# Side-chain requirements of a nanobody designed against FliT

FliT is a flagella biosynthesis regulatory protein of the Enterobacterales. The site considered here is largely helical, with a hydrophobic patch bordered by polar and charged side chains.

Target sequence: MDIMAAYEQVLKLSEQMLTLAKNQQWDQLIEMEMDYLKSVEIITKMIKPTEGELIIQQQLTNMLKKILENENETRNLLRARLDKLAVLIRQTEQEQRVQNSYGQFSEHSYYPDLNLK

Starting nanobody: QVQLVESGGGLVQPGGSLRLSCAASGSISPFSARGWYRQAPGKQRELVAHILVIGIINYADSVKGRFTISRDNAKNTVYLQMNSLKPEDTAVYYCNEGEPYVDDDGELQPRPYSSWGQGTQVTVSS

Folding the sequences together gives this model.
């Protein structure tokens, strides 16, 4: 797999995850997260382009911008979901006790180091 | 938490060259960026250049064509080769890690961690 194909795979998965988040298909989003993380890991193991490949560098930059935009929007949708669940959990805990592990997804989804706010 | 050590600063005449080094310990995020920043007395810290783990590079306009950023992944070290140095390049140079983001103009921008090292002084003077 060359580096262009690796970036295209990450972009495709990031678009699918954003679509799932927009459609509130959270279980399917979780199932896709591991494939997404593996696709990102493949990129990090590749040799970076040289300065003599300027056209390729611009194409990679454009795909990375779309990937980061997709990740940001997906993260915002997940955060909004988690905020709503936190409110519901507090209300339910006043009336009855309920545990919910759903909030763990944002810490696991894209960049473990990026779950810091 | 990534720990970074800057080195390679010094006193040089205008037109001279210096090479700065930024060695890191700790884990590397797949999309992380390491950047060189500089702060002259009485001025705000500004980005000079950054390089992503995956090799995408950006420079500030003021240093394009004169400075070259590079990365040695085996040593987890980023270098800044500074050529054709000018008195206006005089500053403390800092290295930091962070995640890039896309700004309102659609450009990749660094998002450095909030903590900074001591930096390395670069002085360009006749």
């Amino acid at each position: 797999m060359d580096i262009m194909a690796a970036y295209e795979q990450v972009l495709k998965l990031s678009e699918q995850m954003l679509t799932l988040a927009k459609n509130q298909q959270w279980d399917q989003l979780i199932e896709m997260e591991m494939d997404y993380l593996k696709s990102v890991e493949i990129i990090t193991k590749m040799i970076k382009p040289t300065e003599g490949e300027l056209i390729i560098q611009q194409q990679l930059t454009n795909m990375l911008k779309k990937i980061l935009e997709n990740e940001n929007e997906t993260r915002n949708l997940l955060r909004a979901r988690l905020d709503k669940l936190a409110v519901l959990i507090r209300q339910t805990e006043q009336e009855q006790r309920v545990q919910n592990s759903y909030g763990q997804f944002s810490e696991h989804s894209y960049y473990p180091d990026l779950n810091l706010k | 938490q990534v720990q970074l050590v800057e080195s390679g600063g010094g006193l040089v005449q205008p037109g001279g060259s210096l090479r700065l080094s930024c060695a890191a310990s700790g884990s590397i995020s797949p999309f992380s960026a390491r950047g060189w920043y500089r702060q002259a007395p009485g001025k705000q810290r500004e980005l000079v250049a950054h390089i992503l783990v995956i090799g995408i590079i950006n420079y500030a306009d003021s240093v394009k064509g004169r400075f070259t950023i590079s990365r040695d992944n085996a040593k987890n070290t980023v270098y800044l080769q500074m050529n054709s140095l000018k008195p206006e390049d005089t500053a403390v140079y800092y290295c930091n890690e962070g995640e890039p983001y896309v700004d309102d103009d659609g450009e990749l921008q660094p998002r450095p961690y909030s903590s900074w090292g001591q930096g390395t002084q670069v002085t360009v003077s006749s």

Numbering is sequential along each chain, and residues belong to the nanobody unless assigned to the target. Initially, CDR1 and CDR2 cover the patch around target Leu64, while CDR3 meets target Lys65 and Glu69.

All structures and outcomes come from computational prediction, and none from experiment. Each mutant is built on, and compared with, the best design so far, called the baseline.

## 1. F31Y

Phe31 in CDR1 lies against target Val40, Leu64, Ile67, Leu68 and Glu71. Replacing it with tyrosine is predicted to weaken binding. The mutant has no reliable pose, but a plausible cost is burying a hydroxyl among mostly nonpolar side chains.

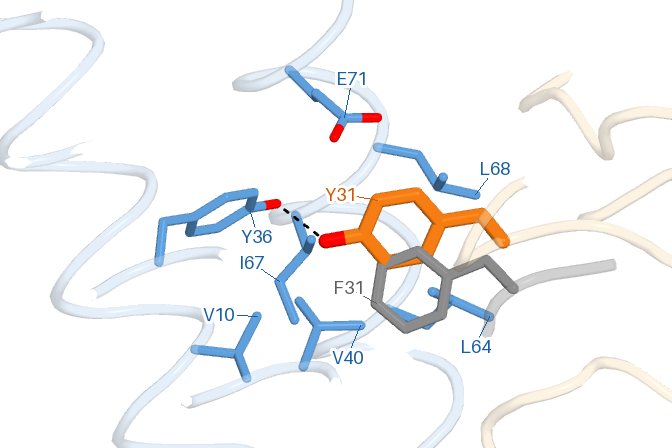
F31Y near target Val40, Leu64, Ile67 and Leu68, with the old side chain gray, the new one orange and target residues blue. Here and below, any dashes link polar atoms that lie close in one sampled model; some don't hold up in repeat predictions, and the text doesn't count them.

## 2. L52I

Leu52 in CDR2 touches target Leu64, and isoleucine moves its branch point closer to the backbone. The mutant ranks worse and cannot be placed with confidence. Since size and hydrophobicity hardly change, shape may be what matters here.

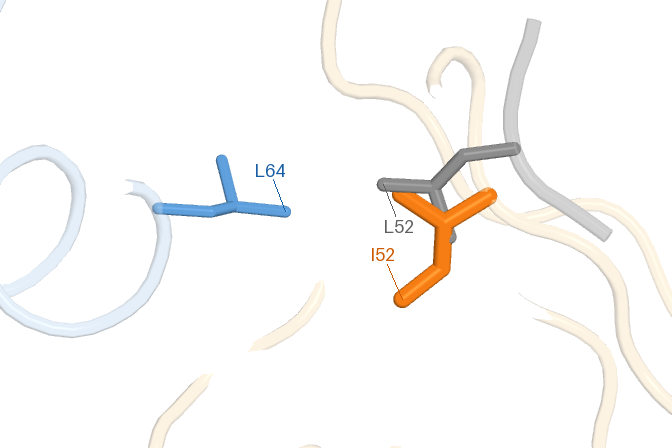
L52I beside target Leu64.

## 3. V102I + S114G

In CDR3, Val102 rests on target Lys65 and Glu69, whereas Ser114 has no consistent partner. Computed binding goes down, and the new contacts are uncertain. The extra carbon might crowd the helix, or glycine might loosen the loop.

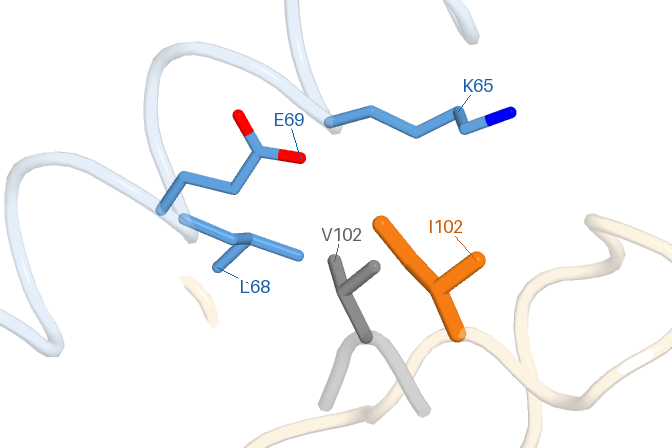
V102I with target Lys65, Leu68 and Glu69.

## 4. F31L + I51F

This mutant removes the Phe31 ring from the hydrophobic patch and adds a ring at Ile51, a CDR2 residue without lasting target contact. Predicted affinity falls. No dependable pose shows whether leucine underfills the patch or the bulkier residue 51 disturbs CDR2.

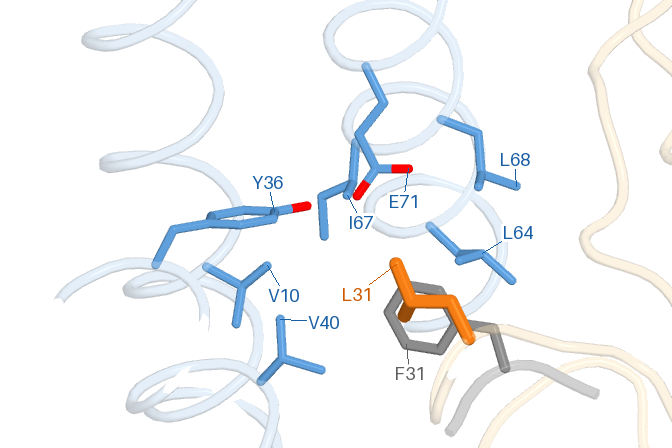
F31L among target Val40, Leu64, Ile67 and Leu68.

## 5. I56F + E107N

Ile56 in CDR2 contacts target Leu60 and Leu64, and Glu107 in CDR3 forms a salt bridge with target Lys65. With both replaced, the modelled interface deteriorates and the pose is poorly defined. Neutral asparagine cannot keep the ion pair, though a rigid ring at 56 could also be responsible.

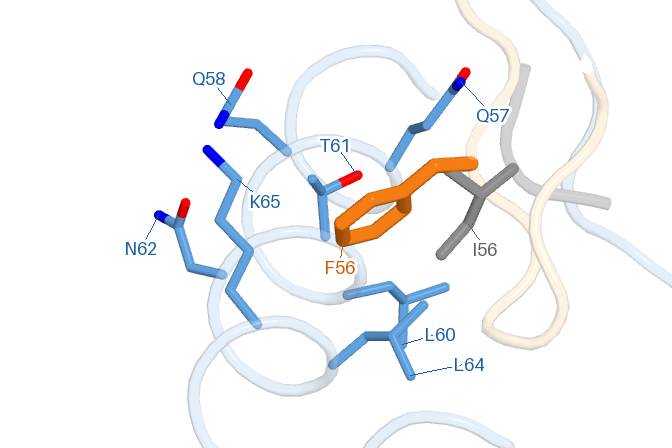
I56F, overlaid on the baseline pose, near target Leu60, Thr61 and Leu64.

## 6. G55N + E107N

The same removal of charge opposite target Lys65 now accompanies a mutation at Gly55 in CDR2, which only grazes target Lys48 and Gln57. This pair ranks worse, with no trustworthy placement. Besides sacrificing the salt bridge, it may restrict a turn that relies on glycine's flexibility.

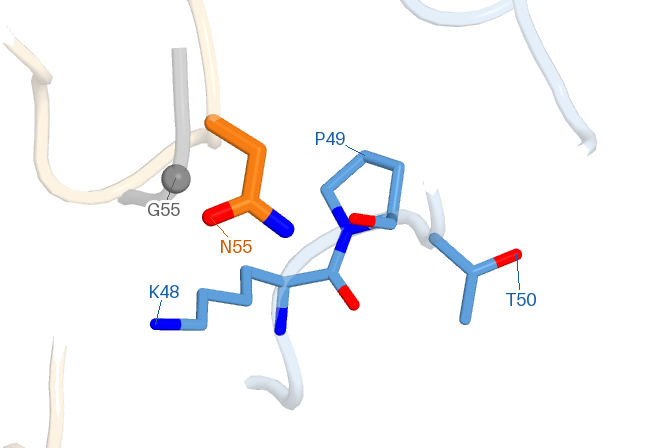
G55N, overlaid on the baseline pose, near target Lys48, Pro49 and Thr50.

## 7. E99D + E107I

Glu99 in CDR3, without a stable target partner in this baseline, is shortened, while Glu107 opposite target Lys65 becomes hydrophobic. Computed binding drops. The contacts are unresolved, so the loss of charge pairing is only a candidate explanation.

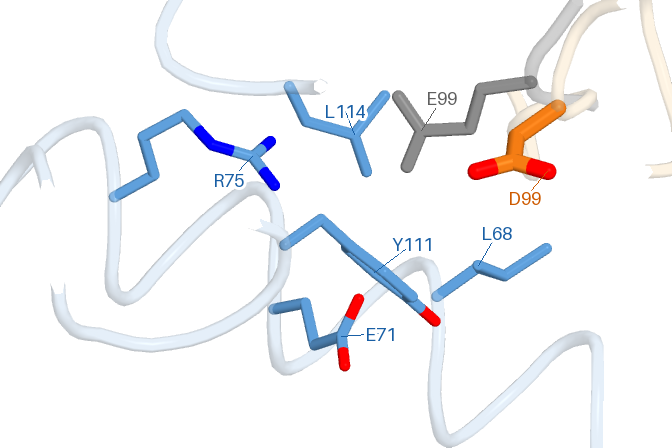
E99D, superposed on the baseline pose, with target Leu68, Glu71 and Arg75.

## 8. S29D + V102Y

Ser29 in CDR1, which makes no regular contact, gains a negative charge, and Val102, against target Lys65 and Glu69, becomes aromatic. Predicted affinity falls and no clear pose emerges. Tyrosine may be too large for valine's space, although the aspartate could contribute.

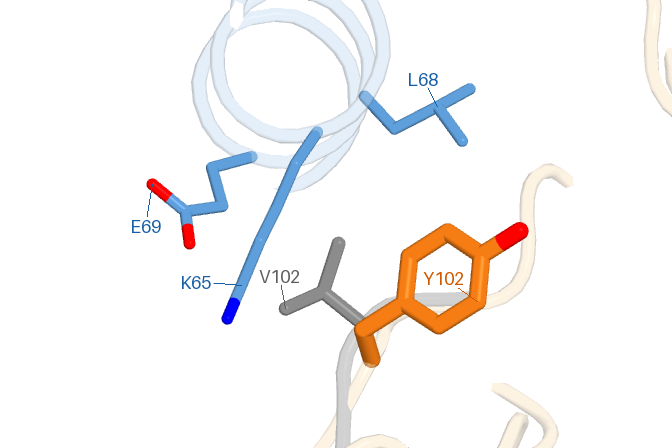
V102Y with target Lys65, Leu68 and Glu69.

## 9. S29L + L52I

Leucine replaces the noncontacting Ser29, and isoleucine again replaces Leu52 beside target Leu64. The modelled interface deteriorates, leaving the orientation uncertain. L52I is unfavorable alone and may suffice to explain this; S29L does not rescue it.

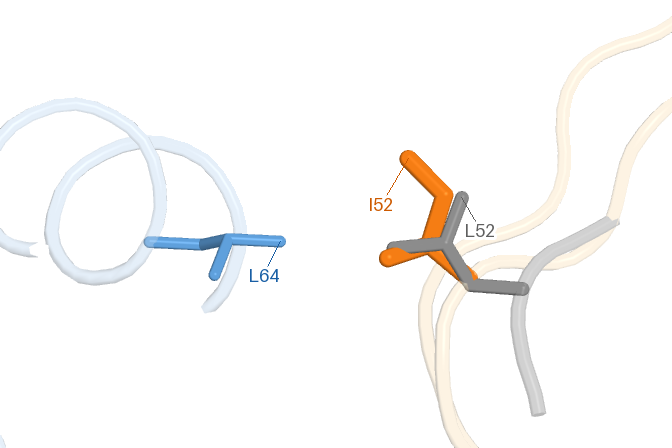
L52I next to target Leu64.

## 10. P30W + I56L

Pro30 in CDR1 touches target Val40, and Ile56 touches target Leu60 and Leu64. Mutating both is predicted to weaken binding, and no convincing pose results. Tryptophan adds bulk and removes proline's backbone constraint, while leucine alters branching; either could spoil the fit.

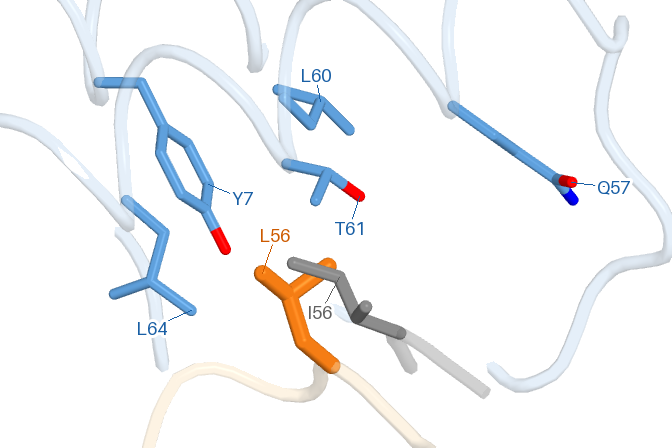
I56L near target Leu60, Thr61 and Leu64.

## 11. V102F + E107L

Val102 and Glu107 both engage target Lys65, by packing and by charge respectively. The more hydrophobic mutant ranks worse, so the starting design remains the baseline. Its geometry is uncertain, but extra nonpolar bulk may be a poor match for this charged edge.

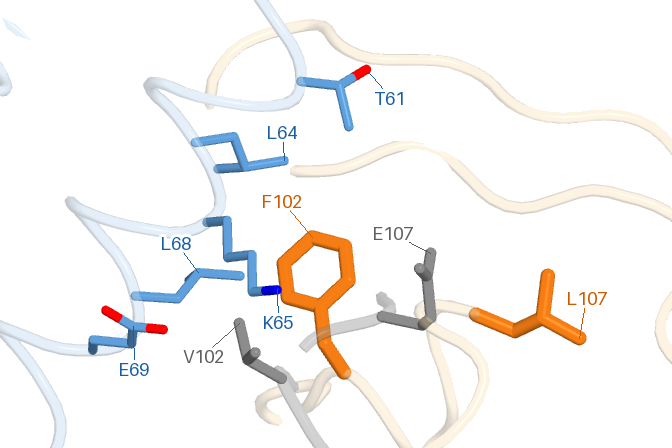
V102F + E107L around target Lys65, Leu68 and Glu69.

## 12. V53S + Y113G

Neither Val53 in CDR2 nor Tyr113 in CDR3 holds a persistent contact with FliT. With both made smaller, the modelled interface improves, and the pair enters the baseline. The new residues also lack firm contacts, and Arg111 now approaches target Arg75, a nominally repulsive pairing. The contacts do not explain the gain, which may come indirectly from loop conformation.

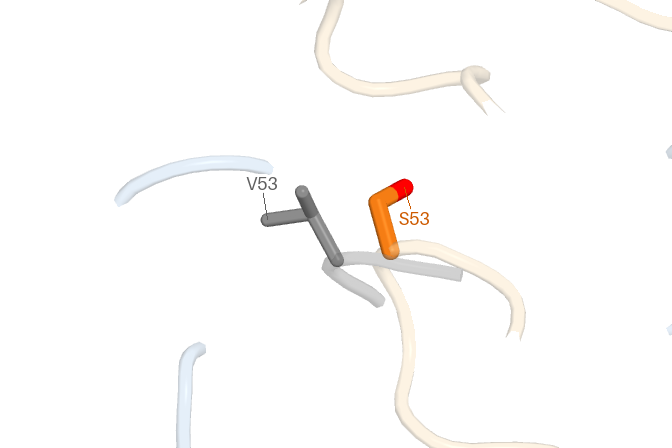
V53S, with no target residue near enough to be drawn.

## 13. E99M + G106N

In the new baseline, Glu99 forms a salt bridge with target Arg75 while lying near the like-charged target Glu71. The backbone of Gly106, also in CDR3, hydrogen-bonds to target Lys65. Predicted affinity falls sharply on replacing both, and the pose becomes unreliable. Methionine forfeits the ion pair, and asparagine may distort the hydrogen-bonded turn.

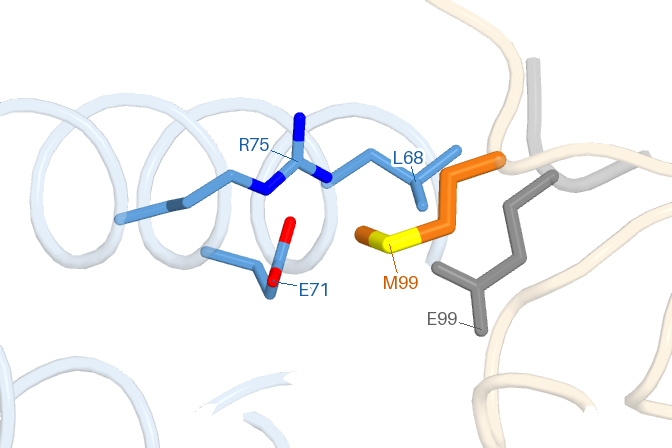
E99M with target Leu68, Glu71 and Arg75.

## 14. L108Q + R111Q

Glutamine replaces two CDR3 residues: Leu108, which leans on target Lys65, and Arg111, close to target Arg75. The mutant ranks far worse and has no well-defined placement. Any relief of repulsion may be outweighed by poorer packing along the lysine's hydrocarbon stem, though neither mutation is tested alone.

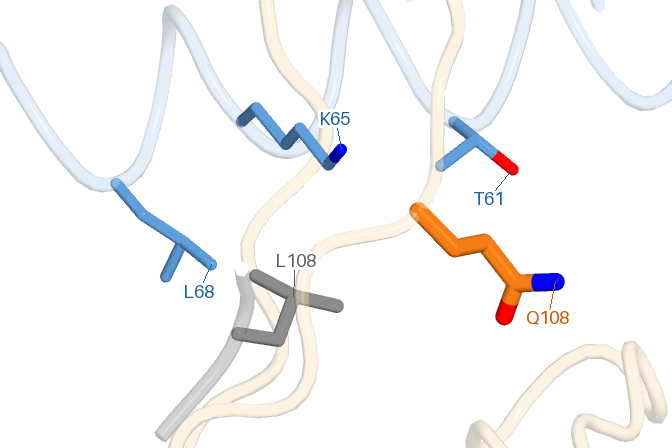
L108Q, overlaid on the baseline pose, near target Thr61, Lys65 and Leu68.

## 15. I54T

Ile54 in CDR2 contacts target Tyr7 in this baseline. Threonine keeps its branching but is smaller and carries a hydroxyl. Computed binding goes up, and the mutation is retained.

The pose shifts: Thr54 nestles against target Tyr7, Leu60, Thr61 and Leu64 and hydrogen-bonds to that threonine. Phe31 also reaches target Tyr7, and Ile57 meets target Glu51. The smaller side chain probably permits closer seating, with the hydrogen bond offsetting the cost of burying a polar group.

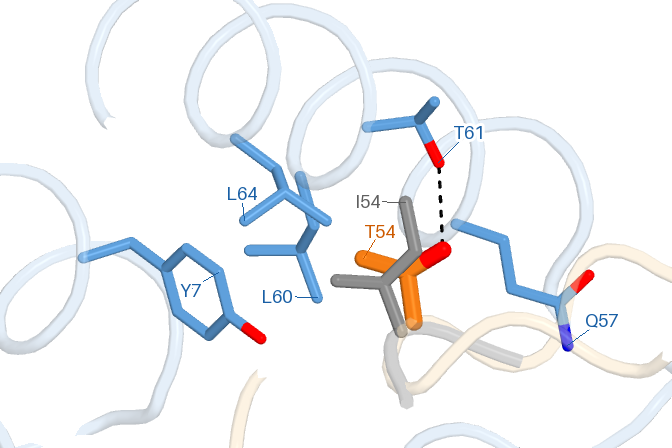
I54T, with the previous nanobody laid onto the new pose, among target Tyr7, Leu60, Thr61 and Leu64.

## 16. F31Y + T54D

Phe31, now surrounded by target Tyr7, Val10, Val40, Ile43, Leu64 and Ile67, gains a hydroxyl, and Thr54, bonded to target Thr61, becomes acidic. The modelled interface deteriorates greatly, and no credible pose remains. F31Y is already unfavorable in the starting design, and a carboxylate beside the target's leucines probably adds a desolvation penalty.

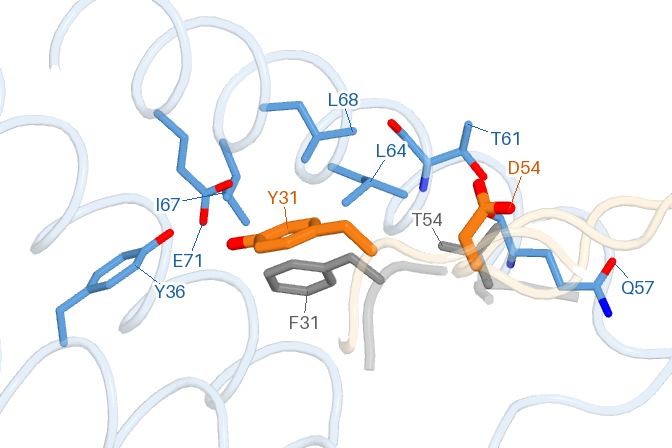
F31Y + T54D, superposed on the baseline pose, near target Thr61, Leu64 and Ile67.

## 17. F31I + S53D

Isoleucine replaces Phe31 in the same hydrophobic pocket, and aspartate replaces Ser53, which only brushes target Tyr7, Lys48 and Leu64. The pair is predicted to weaken binding. Ile31 keeps only target Val40 and Leu64; Asp53 touches target Lys48 without a salt bridge, and Glu99 gains target Leu68. An underfilled pocket is the likeliest cause, although the aspartate's effect is not isolated.

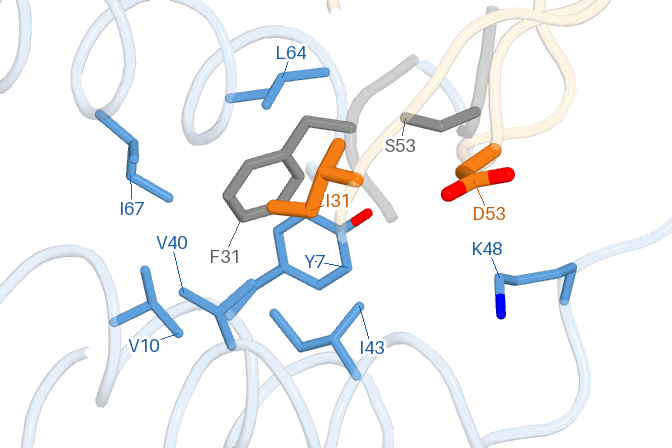
F31I + S53D with target Tyr7, Val40, Lys48 and Leu64.

## 18. I56M + L108Y

Ile56 now lies against target Gln57, and Leu108 against target Lys65. Predicted affinity rises with this pair, and both mutations are kept.

Met56 contacts target Gln58 and Thr61, while Tyr108 spans target Lys65 and Leu68. Glu99 and Val102 also gain target Leu68, although Ile57 loses target Glu51. Flexible methionine may follow the helix surface more closely, and the broad ring may cover more of it, but the credit cannot be divided.

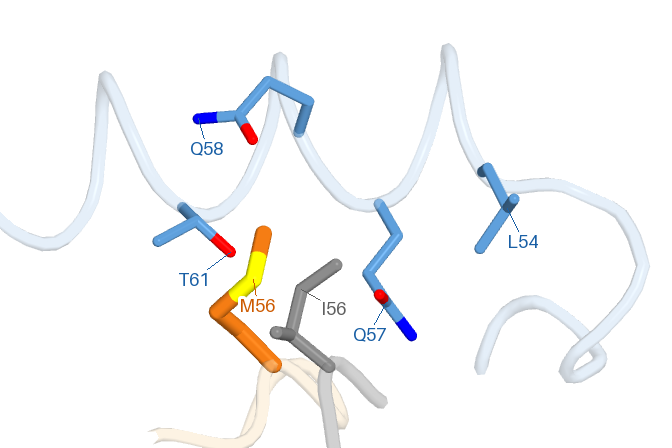
I56M near target Gln57, Gln58 and Thr61.

## The resulting design and what the predictions favor

The best design carries V53S + I54T + I56M + L108Y + Y113G. It ranks far better than the start, and its interface is predicted with moderate confidence.

Final nanobody: QVQLVESGGGLVQPGGSLRLSCAASGSISPFSARGWYRQAPGKQRELVAHILSTGMINYADSVKGRFTISRDNAKNTVYLQMNSLKPEDTAVYYCNEGEPYVDDDGEYQPRPGSSWGQGTQVTVSS

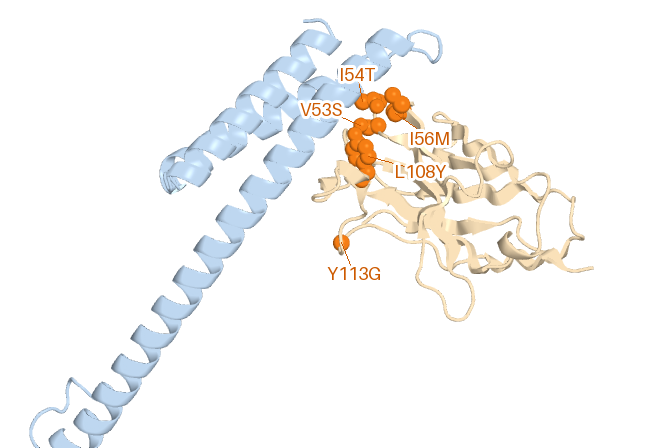
The final complex, with FliT pale blue, the nanobody pale orange and side chains that differ from the start as orange spheres.

The predictions favor phenylalanine at 31, filling the pocket formed by target Tyr7, Val10, Val40, Ile43, Leu64 and Ile67. Tyrosine ranks worse there alone, as do leucine and isoleucine in double mutants. Nearby, Pro30 covers target Val40 and Thr44, and leucine is preferred to isoleucine at 52. At 54 the preference is for threonine, a small residue able both to pack and to hydrogen-bond with target Thr61. This is the only gain traced to a single mutation.

Further preferences rest on paired mutations: a flexible methionine at 56 with an aromatic tyrosine at 108, and small residues at 53 and 113. Around target Lys65 and Leu68, the favored CDR3 keeps Glu99, a compact Val102 and the backbone hydrogen bond of Gly106. Every mutant replacing Glu107 also ranks worse, although its salt bridge is absent from the final interface.

The predictions thus argue against shrinking the ring at 31 or making it polar and, more tentatively, against charge at 54, extra bulk at 102 and glutamine at 108. They favor a well-filled hydrophobic center, with polar groups placed where FliT offers them a partner.